# Substitutions in a minibinder against bacterial serine acetyltransferase

The target is a bacterial serine acetyltransferase.

Target sequence: MTKLWLDIERYYFLCGHRGPVSGTMLFAACFNPRMVPVVLLRLAEYFHGRRIGLLAKFFSAINVLVFGIEVSPLVEIGGGLFLPHTVGTVIGAARIGDNCTIMQGVTLGTSEPEIGFTAAARPVVGNGVLIGAGAKVIGGITVGDHAKIGANAVVLRDVPSHSVAVGVPATVLARSASGEPDGPK

Starting binder sequence: DEERELRELSVEELKERFKEYIKENPDYKDDFVPDSVQVFTQDEFMRFVLLKNKNGRWYLFDMEDKDFYEIDPDTEELFKAYLKYIEEQRQ

Here is the predicted structure of the unmutated complex.
């Protein structure tokens, strides 16, 4: 519930809402088609954690069949997850931090044979990461906090915090030293 | 808010907004070639400006976080091809 609450709060914030999110808004979001895939994955996560595997599989199956998104039950996902579009996304990372946005057609995971260590072959995604439509983040790599992965990028190496990664294969664009100072304006 | 307004702007409006931003920041005013400015949008959440400074180096500016990112000369052609490909997918 706490993670789902954070998911819903971030959704309304991204829609332009400022101020507290009421109980009515929380309830309404659970039936909003843009939030239903997140609700389903949180339900699957909840029942998996309660060791009620049949229900966890049921909610995951609904997500696949209706919204076209596959989320591994082994992924630990922080609060504030936003999935604006879902079709074709496979979330098979080892871990995803808080306040991430993941677009449609994204693959997080491994597509290659492994030597005995499945978890080590999965990406670790930090906080505040934006992953663009169609991006492939593959292997036991780390995507740092507040990184942005461009659409259709194929990311095969670590991406530092506050960086932009684009292209096939992806190259990392570092923040310029001549940019504005950090902090609120 | 400003983030919401950026999502609602056309490519031409974003270009004009960026030019105003540069004029208001004297440190950048004379550093960039105005005619090099190209705006790229991806999804609802990525709005980039590609531009060239007077020394011929290309930069990517993220309109959301207002940061500049240097484009390595060795990968410049690949990066430009990527952006052209992305823009063609949007049409």

All structures and outcomes here are computed predictions, not experimental measurements.

## 1. Q42L, M46Q, Y59F

Incorporating Q42L, M46Q and Y59F is predicted to boost affinity, making this mutant the current lead. In binder strand 2, Q46 keeps methionine's packing against target L130, while its amide adds hydrogen bonds to the target backbone at I149 and A151. That plausibly outweighs the bond to target A151 surrendered at binder position 42, although F59 also gains packing, against target G183 and P184.

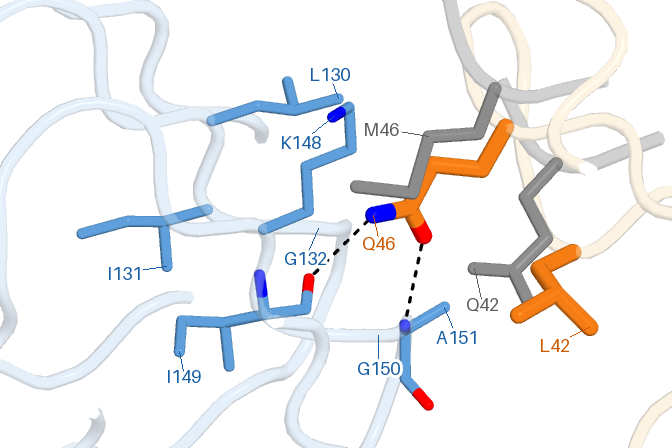
M46Q and Q42L near target L130, I149 and A151, with old side chains gray, new ones orange and target residues blue. Each close-up shows one of several predicted models, with close polar atoms joined by dashes; some don't hold up in repeat predictions, and the text doesn't count them.

## 2. E70S, I71P

Versus the current lead, the E70S/I71P mutant is predicted to be the stronger binder, and it takes over. Binder position 70, in strand 4, still pairs with the backbone of target A174, and position 71 still packs against target L173. These unchanged contacts do not explain the gain; proline may stiffen the loop.

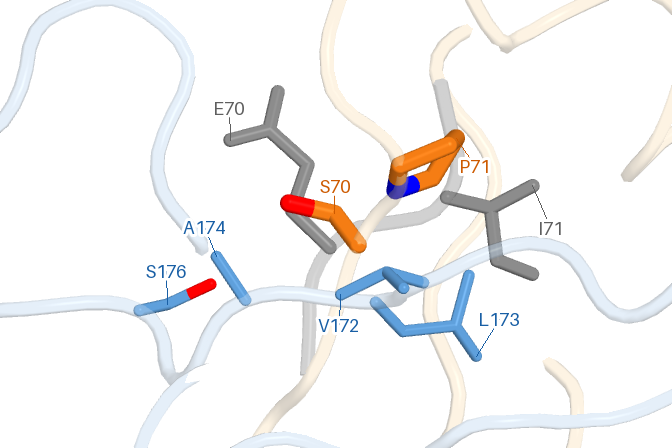
E70S and I71P beside target L173 and A174.

## 3. Q46K, L60Y

With Q46K and L60Y, the binder's predicted hold loosens sharply, and both are dropped. No reliable pose emerges. Lysine lacks the amide that bonded to the target backbone, and tyrosine may be too bulky where binder L60, in strand 3, meets target L173.

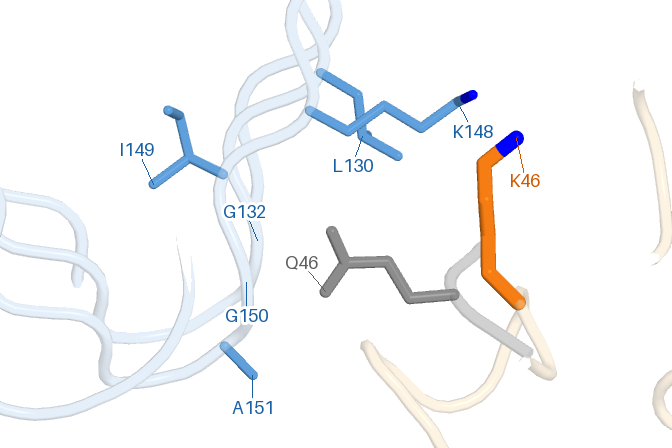
Q46K near target L130, I149 and A151.

## 4. F45Y, D67V, F68Y

The F45Y/D67V/F68Y mutant's computed affinity is far lower than that of the current lead, which stays. The binder cannot be placed confidently, so the cause is uncertain. Hydroxyls are added to two rings with nonpolar contacts: binder F45 against target F82, P84, M103 and L130, and binder F68 against target P184. Valine also removes a salt bridge to target R175.

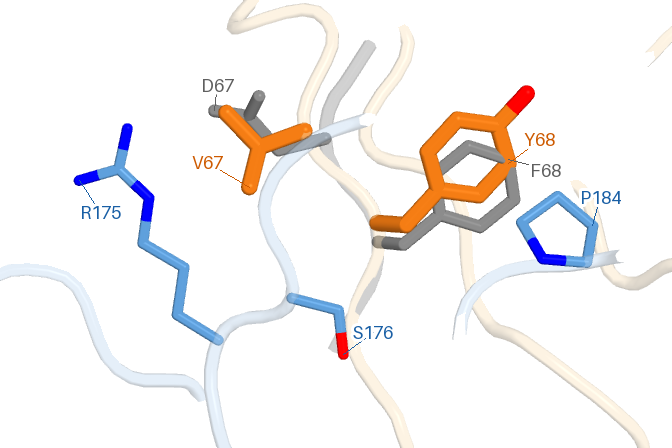
F68Y and D67V near target R175, S176 and P184.

## 5. E44K, D65I

In the prediction, E44K with D65I appears to compromise binding severely, and the pair is discarded. In the current lead, these binder loop acids hydrogen-bond to target H85 and form a salt bridge with target K148, respectively. Losing both carboxylates may explain why no dependable pose is found.

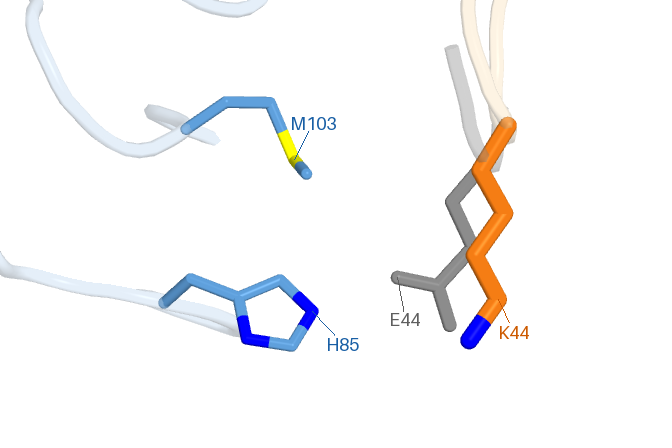
E44K beside target H85 and M103.

## 6. T75D, L83V, I86Q

The T75D/L83V/I86Q mutant is classed as affinity-enhancing in the prediction and becomes the current lead. All three sit in binder helix 3. Position 75 exchanges hydrogen bonds to target T171 for a salt bridge with target R157. Charge pairing is a plausible cause, though the other two substitutions, which make no lasting target contact, could act indirectly.

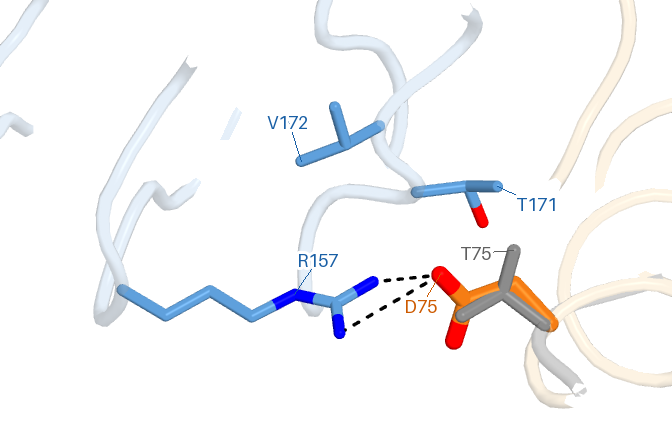
T75D near target R157 and T171.

## 7. R4E, Y28I, F68L

Incorporating R4E, Y28I and F68L is predicted to reduce affinity greatly, so none is kept. Binder position 4, in helix 1, loses its bond to the backbone of target C15, I28 only grazes target A177, and L68 retains backbone pairing with target S176. The pose shifts, breaking the hydrogen bonds from binder D43 and E44 and bringing binder R47 near the like-charged target K148. The rearrangement probably matters more than any one contact.

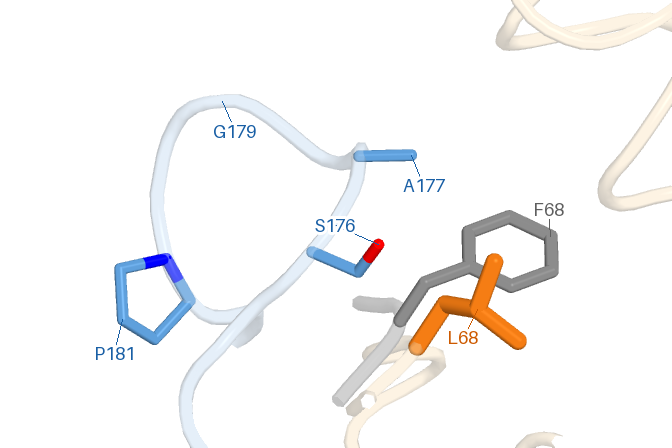
F68L near target S176, A177 and P181.

## 8. N55D, D75Q

Versus the current lead, the N55D/D75Q mutant is predicted to be much the weaker binder and is set aside. Neutral Q75 contacts target T171 and L173 but gives up the salt bridge to target R157. Binder loop position 55 loses its faint contact with target K185, and binder Q46 loses its bond to target A151. The result fits a preference for an acid at 75 without isolating it.

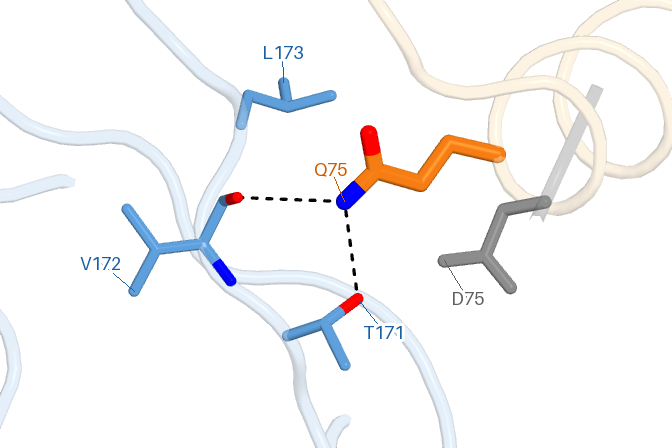
D75Q near target T171 and L173, with the old binder laid onto the new pose.

## 9. L42Q, F68W, F79Y

With L42Q, F68W and F79Y, the modelled hold loosens markedly, and the current lead stands. In binder strand 1, position 42 moves its packing from target G150 to A151. W68 gains a hydrogen bond to target S176, but Y79 loses packing with target T171, and binder Q46 with target L130. The lost packing may outweigh the extra bond.

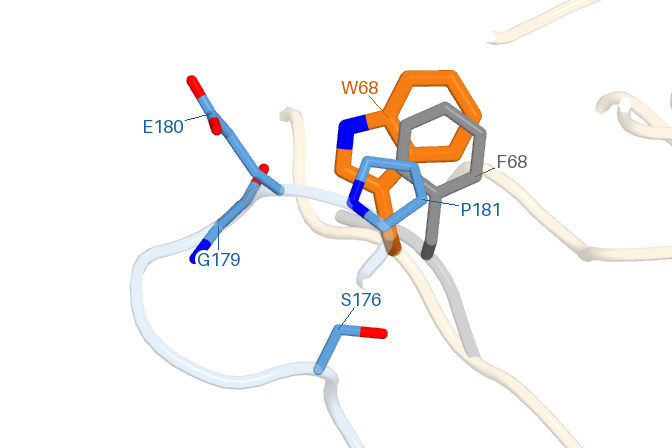
F68W near target S176 and P181.

## 10. N55K, Q89L

The N55K/Q89L mutant's predicted affinity is higher than the current lead's, and both substitutions are carried forward. Where asparagine only brushed target K185, the longer, positive K55 forms a salt bridge with target D182. This is the likelier cause, since binder position 89, in helix 3, has no persistent target contact before or after.

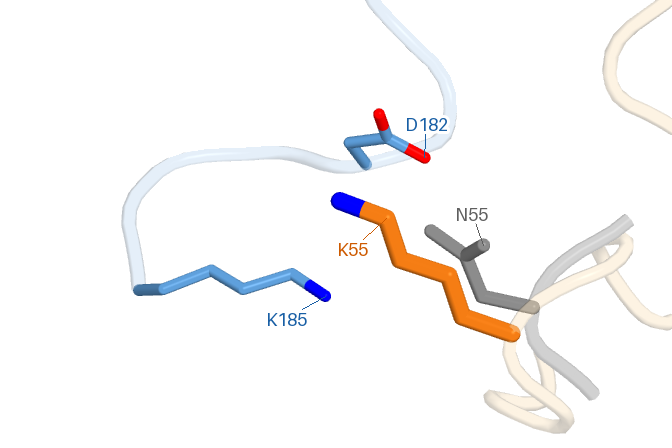
N55K near target D182 and K185.

## 11. D31N, Q38K, K66D

In the prediction, combining D31N, Q38K and K66D appears to compromise binding, so the current lead remains. Binder loop residue N31 gains packing against target P181, while binder L42 loses it against target G150. Strand positions 38 and 66 stay out of regular contact, and the interface offers no clear explanation.

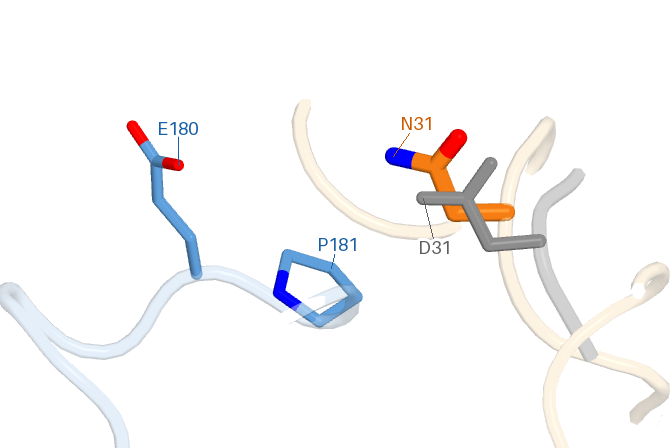
D31N beside target E180 and P181.

## 12. K55R, F59V

The K55R/F59V mutant is classed as affinity-reducing in the prediction and is not retained. Arginine keeps the charge but loses the salt bridge to target D182, suggesting that geometry also matters. In binder strand 3, the smaller V59 loses the ring's light contacts with target S176 and D182, and R57 no longer bonds to that aspartate's backbone.

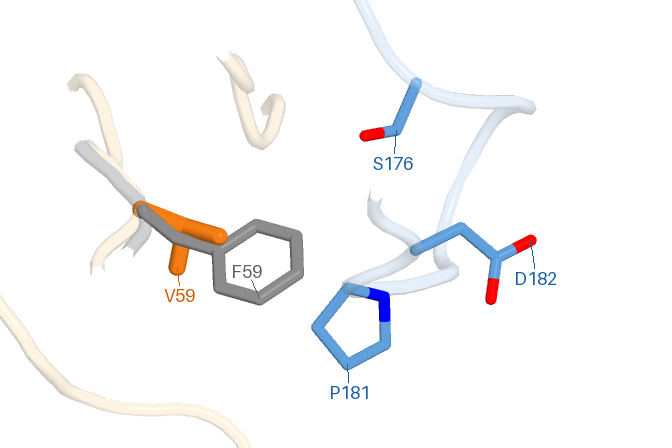
F59V near target S176, P181 and D182.

## 13. R4K, E16Q, D67E

Incorporating R4K, E16Q and D67E is predicted to leave affinity about the same, and the current lead is kept. Binder helix positions 4 and 16 make no stable target contact. E67, in strand 4, still packs against target R175 but loses the salt bridge, so that bridge seems dispensable here.

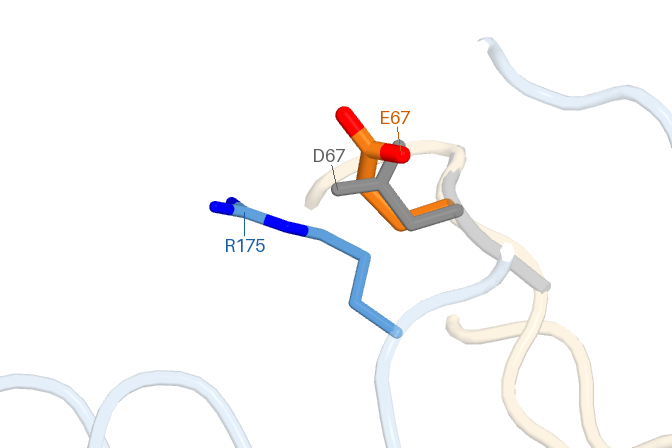
D67E beside target R175.

## 14. F18L, E64V, R90Q

Versus the current lead, the F18L/E64V/R90Q mutant is expected to be the weaker binder and is dropped. None of these binder positions steadily touches the target, so direct contacts do not explain the loss. Shrinking F18 in helix 2 might disturb the binder's own packing.

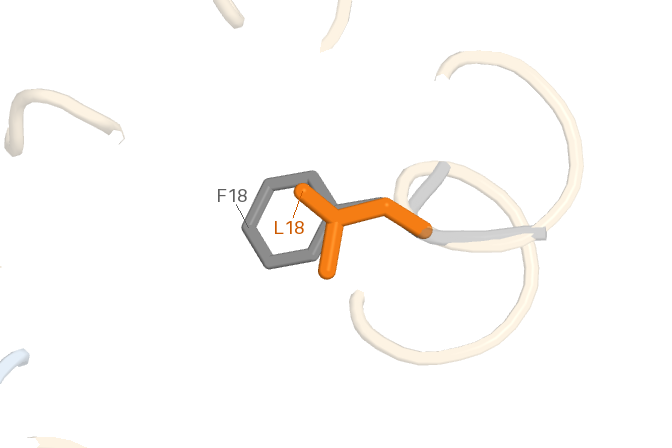
F18L, with no target residue close enough to be drawn.

## 15. F45E, K55E

With F45E and K55E, the predicted hold loosens, and neither is adopted. Binder E45 still packs against target M103 and L130 but loses P84, and its charge likely suits this nonpolar patch poorly. E55 forfeits the salt bridge to target D182, as expected when an acid replaces lysine.

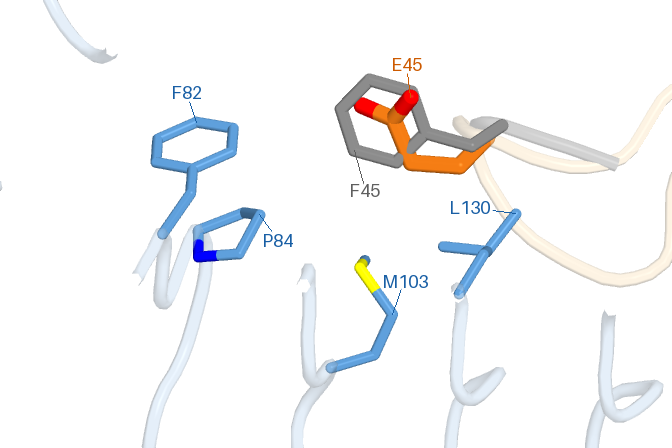
F45E near target F82, P84, M103 and L130.

## 16. Y28I, D43N, D67E

The Y28I/D43N/D67E mutant's computed affinity is lower than that of the current lead, which is retained. Binder I28 only skims target G179, and E67 again loses the bridge to target R175. In strand 1, N43 trades a hydrogen bond to the backbone of target A133 for packing against M103, and binder E44 loses its bond to target H85. Because D67E was tolerated in mutant 13, suspicion falls on the other two, especially D43N.

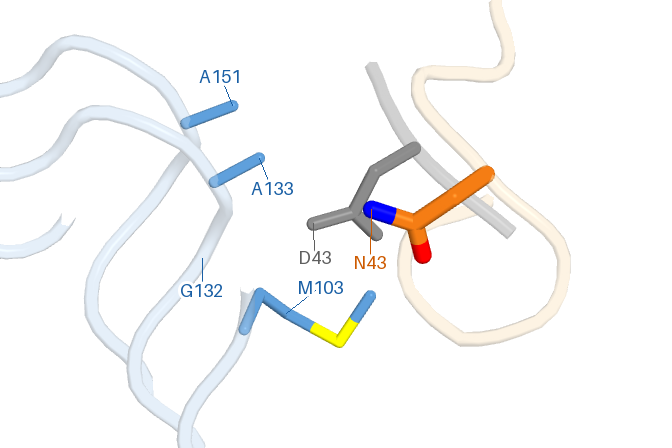
D43N near target M103 and A133.

## The resulting design

The best design is mutant 10, which accumulates the substitutions of mutants 1, 2, 6 and 10. It is predicted to bind far better than the starting design, with a confidently modelled interface.

Final binder sequence: DEERELRELSVEELKERFKEYIKENPDYKDDFVPDSVQVFTLDEFQRFVLLKNKKGRWFLFDMEDKDFYSPDPDDEELFKAYVKYQEELRQ

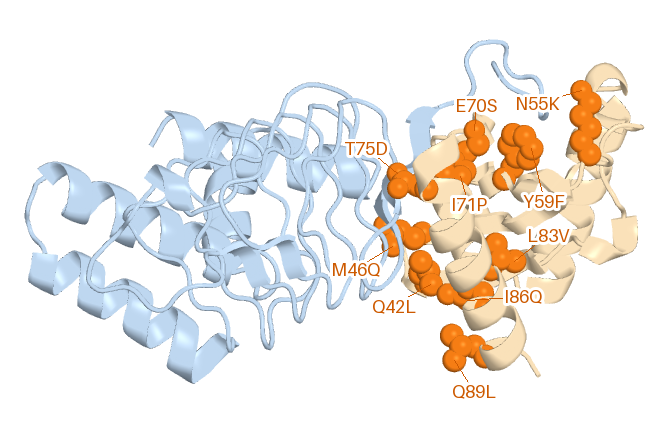
The final complex, with the target pale blue, the binder pale orange and side chains that differ from the start as orange spheres.

## What this target wants

The predictions favor a binder strand whose backbone, at F68 and S70, pairs with target S176 and A174. Around it, binder L60, Y69, P71, L78, F79 and Y82 supply largely nonpolar packing against the target stretch from S163 to R175, especially L173. A second patch favors a nonpolar ring at binder 45, against target P84, M103 and L130, and an amide at 46 for the target backbone at I149 and A151.

Acids are favored at binder 43 and 44, for target A133 and H85, and at 62 and 65, for target K148. Lysine at binder 55 suits target D182. Aspartate at binder 75 also fares well, although its bridge to target R157 is not among the final design's main contacts.

The predictions argue against removing these charges, making binder 45 more polar, or replacing Q46 or F68, whereas position 67 tolerates either acid. Every substitution was tried alongside others, so these preferences remain inferences.